# Tuning a minibinder against a bacterial metal-sulfur cluster assembly factor

The starting design is an 81-residue, three-helix minibinder that lays its third helix across a bacterial metal-sulfur cluster assembly factor.

Target sequence: MPMNEEQIMTALEEVIDPEIGINIVDLGLVYGIEDKGNGNVVVEMTLTIPECPLVDQIVADVKKAAESVEEIEQAEVKLVFEPKWTPALISDDAREQIRARQMSAT

Starting binder: MNSSRFLSLEELEEFLDEIYEEFGEDAYEALAHLVKKLKEALDDDDDDDDDDDEELEEIMEELELFAFIFRKKLEVLRRRR

Folding the sequences together gives this model.
């Protein structure tokens, strides 16, 4: 039962953290995608801050994005806090975006 | 100074205090972990010359990224109040 993780991750790249303005995949917030079979998946993800007031919005956006993939019937979002998110998980592309914003934001 | 970077441990400790007050203990611990790694890198004996420079640069980059993230989170939090 092959899951198309690439299509799901591409859909998740459209989910933007509204506080940061960078997509959740580039922020390193998606830890993995578990194929439960029969078009059911679990998106395992974390948060940059464990106590985020916008968590419900982000979870809803992730669920909607994953379910937009043709082969997916239902997606669940599993929030995990181990391993702890660290800045080391941020992609090289996002790191360059952040550095450019800091240099020009003075 | 070219940007809003941290230049001193005192500035980092003030930032840690701000994070603790606004987001609580869990967010504080994430940043405090990076500060602990920085202090260990600065106190290390000179056993490995090449690894010290590379490790310190990585820690500083992580701190700058962390600072960017938390400043954005603080901005949004204060706006929603």
């Amino acid at each position: 039962m092959p899951m198309n993780e690439e299509q799901i991750m591409t859909a998740l790249e459209e989910v933007i953290d509204p506080e940061i303005g960078i997509n959740i995949v580039d922020l390193g917030l998606v830890y993995g995608i578990e194929d439960k079979g029969n078009g059911n998946v679990v998106v395992e993800m974390t948060l940059t801050i464990p106590e985020c007031p916008l968590v419900d919005q982000i979870v809803a956006d992730v669920k909607k994005a994953a379910e937009s993939v043709e082969e997916i019937e239902q997606a669940e979002v599993k929030l995990v806090f181990e391993p702890k998110w660290t800045p080391a998980l941020i992609s090289d592309d996002a790191r360059e975006q952040i550095r450019a914003r800091q240099m020009s934001a003075t | 100074m070219n940007s809003s970077r941290f230049l001193s441990l005192e500035e980092l400790e003030e930032f840690l205090d701000e994070i603790y007050e606004e987001f609580g203990e869990d967010a504080y611990e994430a940043l405090a972990h990076l500060v602990k790694k920085l202090k260990e890198a600065l106190d290390d004996d000179d056993d490995d010359d090449d690894d010290d420079d590379e490790e310190l640069e990585e820690i500083m980059e992580e701190l700058e990224l962390f600072a960017f993230i938390f400043r954005k989170k603080l901005e949004v939090l204060r706006r929603r109040r």

On that helix, Leu65 and Phe68 rest on target Ile98, Phe66 meets target Pro87, and Ile69 fits against target Ile20, Thr48 and Trp85. Salt bridges flank this hydrophobic stretch, from binder Glu61 to target Arg99 and from binder Lys73 to target Asp17 and Glu19. The other helices touch the target loop carrying Ile49 and Pro50.

All structures and binding outcomes here are predicted, not measured. Each mutant is built on and compared with the reference, meaning the best design so far.

## 1. Tyrosine in place of Phe70, arginine in place of Val76

Predicted binding is essentially unchanged. Tyr70 keeps the packing on target Ile49 and adds a hydrogen bond to the backbone of target Thr48. Arg76 stays against target Glu19 and extends to Leu54. These extra contacts bring no net benefit, so the starting design remains the reference.

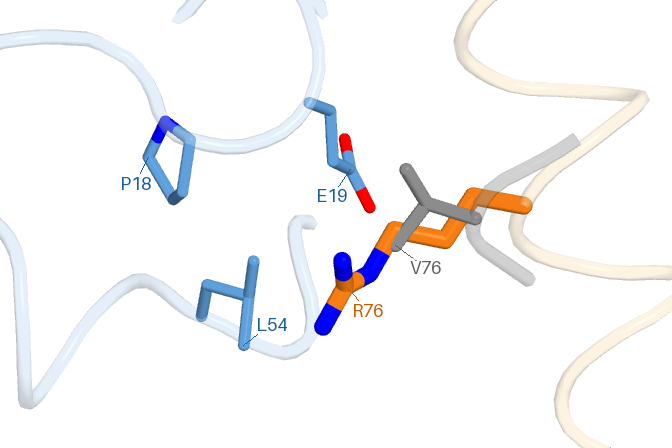
Arginine (orange) in place of binder Val76 (gray), with target Pro18, Glu19 and Leu54 in blue. The close-ups each come from a single predicted structure, whose polar contacts are dashed; the discussion ignores those that don't recur across predictions.

## 2. Asparagine in place of Glu62, methionine in place of Glu64, arginine in place of Lys73

By the model, this mutant is about as likely to bind as the reference, which stays. Asn62 settles on target Pro87, and Met64 trades a backbone hydrogen bond with target Gln102 for packing on that residue and Ile98. Arg73 preserves lysine's charge and its salt bridges to target Asp17 and Glu19.

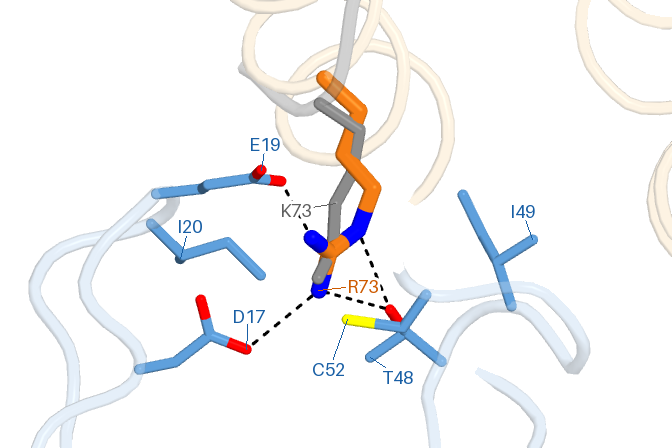
Arginine in place of binder Lys73, near target Asp17, Glu19, Thr48 and Ile49.

## 3. Leucine in place of Phe23, methionine in place of both Leu34 and Glu64

Predicted binding is improved, and this becomes the reference. Leu23 still touches target Ile49, Met34 has no stable partner, and binder Lys73 loses its bridge to target Asp17. Met64 again lies on target Ile98 and Gln102, where a flexible nonpolar chain plausibly suits better than glutamate. It also appeared in mutant 2 without a net gain, so the credit belongs to the set.

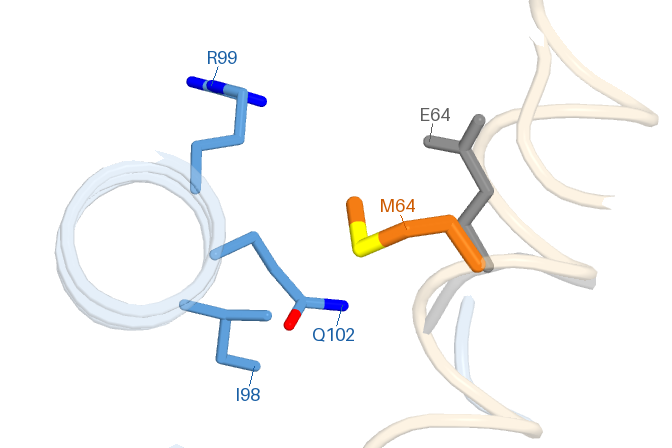
Methionine in place of binder Glu64, beside target Ile98, Arg99 and Gln102.

## 4. Asparagine in place of Gly24, methionine in place of Phe66, leucine in place of Phe68

This mutant is far less likely to bind, by the model, and cannot be placed reliably on the target. In the reference, Phe66 covers target Pro87 and Phe68 covers target Ile98 and Arg101. Losing those broad rings is a likely cause, although replacing the loop glycine could also disturb the binder's fold.

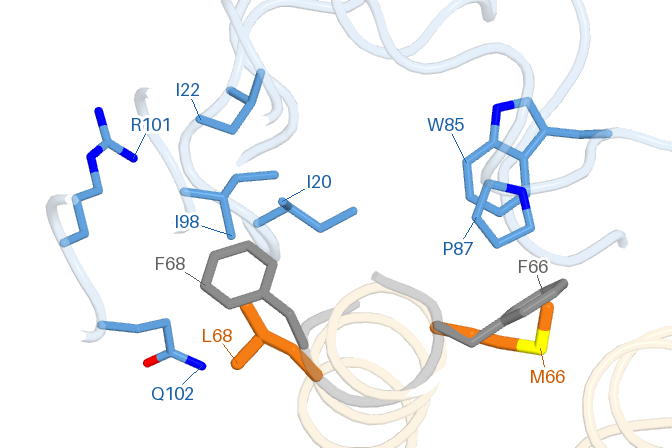
Leucine in place of binder Phe68 and methionine in place of Phe66, with target Trp85, Pro87, Ile98 and Arg101.

## 5. Asparagine in place of Glu62, glutamate in place of Lys73

The pair is expected to reduce affinity. Glu73 still reaches target Thr48 and Ile49, but puts a negative charge beside target Glu19, where lysine made a salt bridge. Position 62 also loses its packing on target Pro87. Because Asn62 was tolerated in mutant 2, repulsion is the likelier explanation.

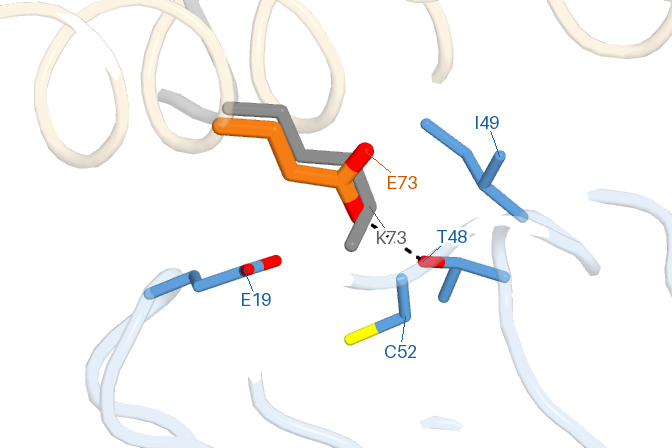
Glutamate in place of binder Lys73, with target Glu19, Thr48, Ile49 and Cys52.

## 6. Threonine in place of Asp26, leucine in place of Phe70

These replacements are expected to enhance affinity, and both are carried forward. Thr26 keeps the contact with target Pro50 and hydrogen-bonds to target Glu51, an easier partner for a hydroxyl than for a carboxylate. Leu70 holds on to target Ile49, which binder Ala27 now touches instead of Leu23. Binder Met34 gains target Pro87 and binder Phe66 gains target Trp85, suggesting a broader resettling.

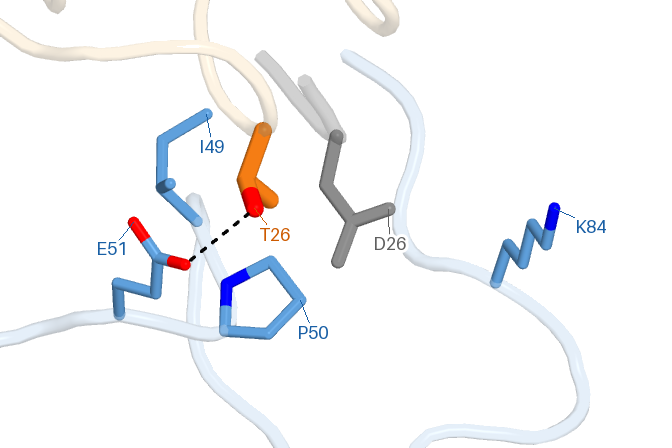
Threonine in place of binder Asp26, near target Ile49, Pro50, Glu51 and Lys84.

## 7. Tyrosine in place of Glu62, aspartate in place of Leu65, arginine in place of Val76

Predicted binding is sharply reduced. Leu65 sits among target Pro87, Ile90, Arg95 and Ile98. Aspartate forms a salt bridge with that arginine but loses the proline and Ile90, and burying its charge is probably costly. Tyr62 and Arg76 both add contacts, yet these do not rescue the mutant.

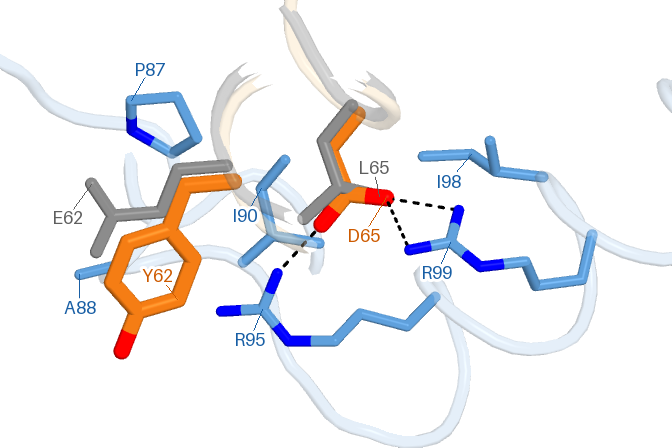
Aspartate in place of binder Leu65 and tyrosine in place of Glu62, with target Pro87, Ile90, Arg95 and Ile98.

## 8. Methionine in place of both Ala27 and Lys72, glycine in place of Leu70

A large drop in affinity is expected. The methionines keep the existing contacts with target Ile49 and Ile20, whereas Gly70 has no side chain to offer target Ile49. Binder Met34, Phe66 and Ile69 also lose packing, despite gains elsewhere. Glycine is the main suspect, since it both removes surface and tends to loosen a helix.

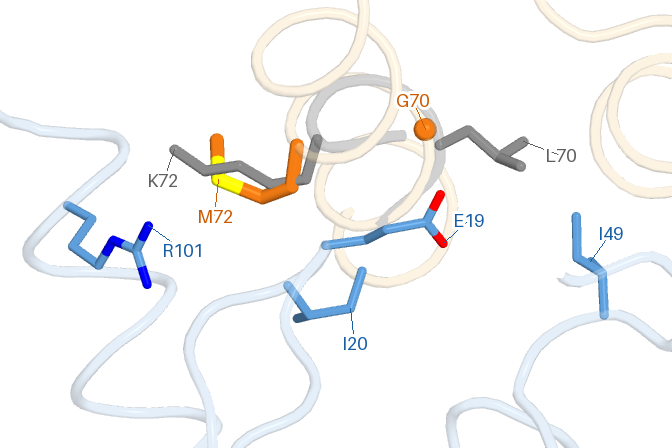
Methionine in place of binder Lys72 and glycine in place of Leu70, with target Glu19, Ile20, Ile49 and Arg101.

## 9. Isoleucine in place of both Ala27 and Phe66

By the model, binding becomes much less likely, and no trustworthy arrangement emerges. In the reference, Phe66 spans target Ile49, Trp85 and Pro87, while little Ala27 also touches target Ile49. Branched isoleucine may fall short at 66, crowd position 27, or both.

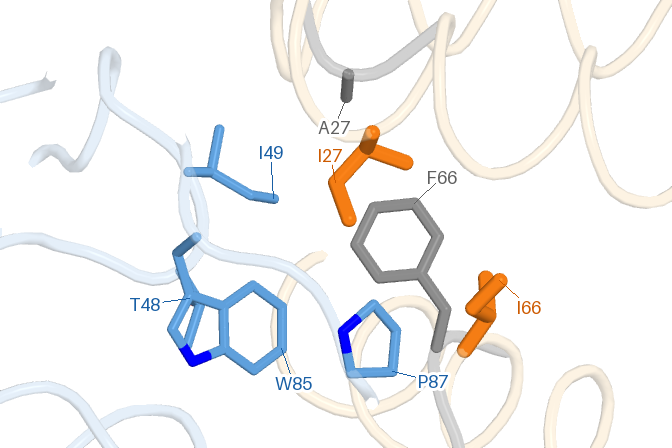
Isoleucine in place of binder Phe66 and Ala27, near target Thr48, Ile49, Trp85 and Pro87.

## 10. Histidine in place of Ala30, arginine in place of Lys73

This mutant is more likely to bind, by the model, and takes over as the reference. His30 reaches target Trp85, which alanine did not. Arg73 keeps the salt bridge to target Glu19, adds packing on target Cys52 and Pro53, and swaps the hydrogen bond to target Thr48 for bonds to the backbone of target Ile49 and Pro50. Some contacts lapse, including binder Thr26's bond to target Glu51.

Arginine's broad guanidinium group suits a loop with exposed carbonyls. Still, it brought no net gain in mutant 2, so any benefit may depend on His30 or the earlier replacements.

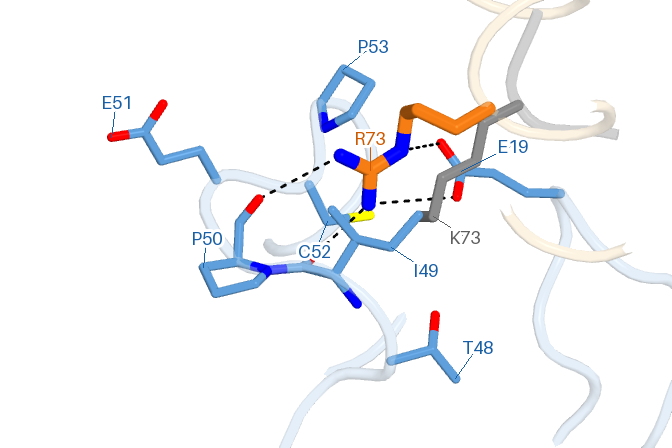
Arginine in place of binder Lys73, with target Glu19 and the loop from Thr48 to Pro53.

## 11. Serine in place of Glu61, glutamine in place of Leu70, phenylalanine in place of Leu77

Predicted binding is greatly reduced, leaving no dependable complex to inspect. Serine cannot reproduce Glu61's salt bridges to target Arg95 and Arg99, and glutamine would put a polar group against target Ile49. Leu77 only grazes target Pro53, so a ring there has uncertain effects. Any of the three could contribute.

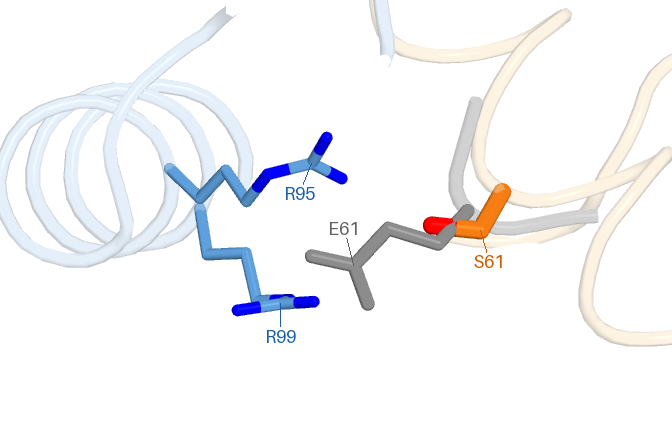
Serine in place of binder Glu61, with target Arg95 and Arg99.

## 12. Aspartate in place of Thr26, arginine in place of Asp53, histidine in place of Glu55

Expected affinity is about the same, and the reference stands. Positions 53 and 55 make no lasting target contact before or after. Asp26 leaves target Pro50 and merely brushes Lys84, which suggests that threonine is not essential in this background.

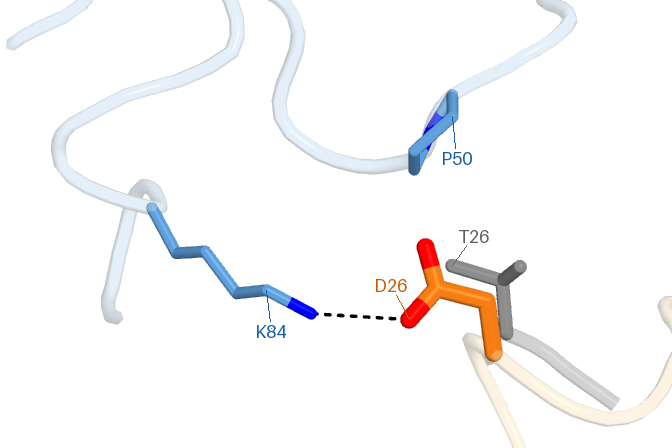
Aspartate in place of binder Thr26, with target Pro50 and Lys84.

## 13. Arginine in place of Asp17, alanine in place of Val76

The model makes this mutant less likely to bind. Binder position 17 has no stable target contact in either form, and Ala76 still touches target Glu19. However, binder Ile69 and Leu70 slip off target Ile49, and binder Arg73 loses its hydrogen bond to that residue's backbone. New polar contacts elsewhere apparently fail to compensate.

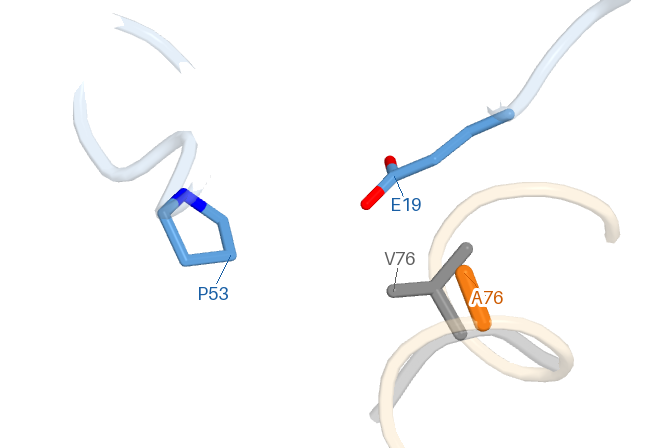
Alanine in place of binder Val76, near target Glu19 and Pro53.

## 14. Glutamine in place of Phe68, proline in place of Lys72

These replacements are expected to reduce affinity severely, and the binder's placement becomes uncertain. Glutamine removes the ring lying on target Ile98, Arg101 and Gln102. Proline removes a positive charge near target Arg101, but it lacks a backbone NH and probably distorts the main binding helix.

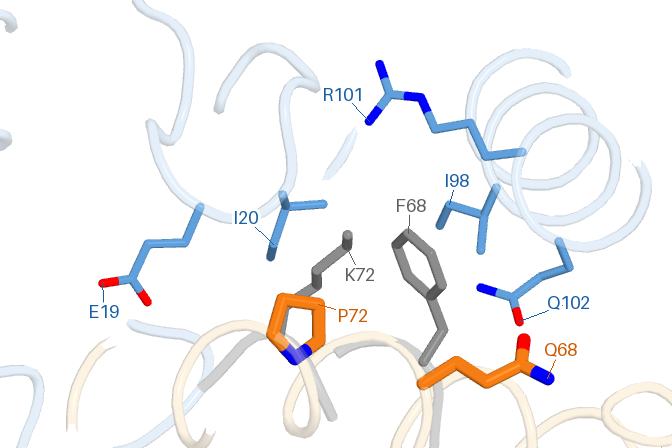
Glutamine in place of binder Phe68 and proline in place of Lys72, with target Ile20, Ile98, Arg101 and Gln102.

## 15. Alanine in place of both Asp52 and Val76

Predicted binding is reduced. Binder position 52 stays out of the interface, while Ala76 remains on target Glu19. As in mutant 13, binder Ile69 and Leu70 lose target Ile49. The repeated pattern points to the shared alanine, perhaps because valine's bulk helps seat the helix.

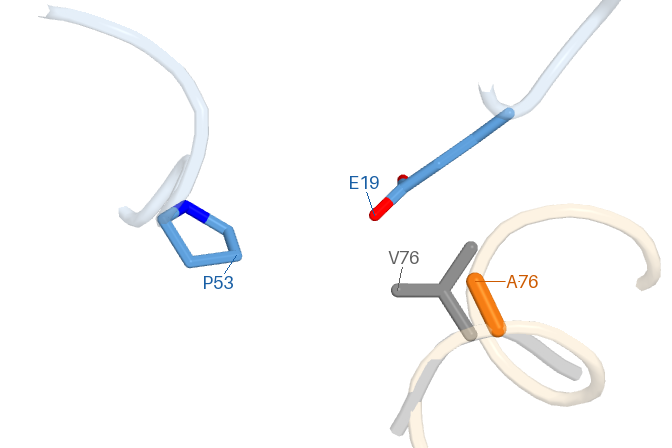
Alanine in place of binder Val76, with target Glu19 and Pro53.

## 16. Valine in place of Lys72, alanine in place of Val76

Lower affinity is expected here. Val72 removes the like charge near target Arg101 and nestles against target Glu19 and Ile20. Yet binder Ile69 again loses target Ile49, and binder Arg73 its backbone bond there. Ala76 is the common thread in three such losses, though it is never tested alone.

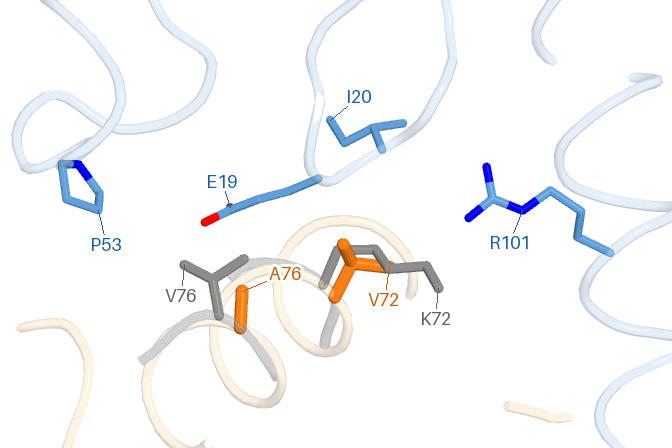
Valine in place of binder Lys72 and alanine in place of Val76, with target Glu19, Ile20, Pro53 and Arg101.

## The best design and what the target wants

Mutant 10 is the best overall, with predicted binding much improved over the start. It carries Leu23, Met34 and Met64 from mutant 3, Thr26 and Leu70 from mutant 6, and its own His30 and Arg73.

Final binder: MNSSRFLSLEELEEFLDEIYEELGETAYEHLAHMVKKLKEALDDDDDDDDDDDEELEEIMEELMLFAFILRKRLEVLRRRR

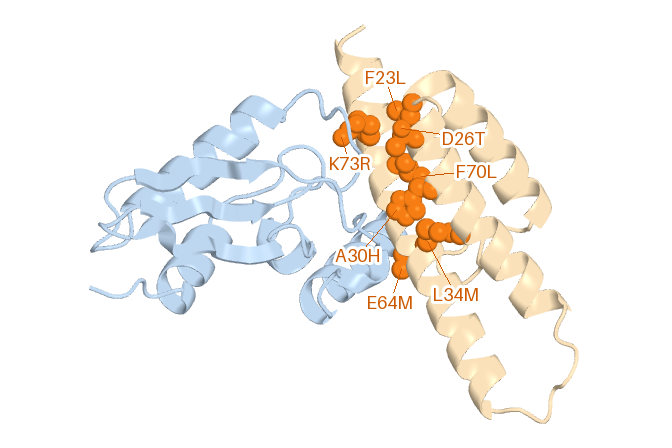
The final complex, with the target pale blue, the binder pale orange and side chains that differ from the start as orange spheres.

The predictions favor an intact third helix with a hydrophobic center: leucine at 65 against target Ile90 and Ile98, aromatic rings at 66 and 68, and Ile69 and a sizeable, largely nonpolar residue at 70 against target Ile49. Binder Met64 and His30 extend the packing, though neither is tested alone.

Around that center, they favor complementary charges: glutamate at 61 facing target Arg95 and Arg99, and a positive side chain at 73 facing target Glu19. At 76, valine or arginine appears preferable to alanine.

They disfavor a charge at 65, an acid at 73, loss of the central rings, and glycine or proline within the binding helix. In these models, an added salt bridge or hydrogen bond does not make up for lost hydrophobic packing at the center.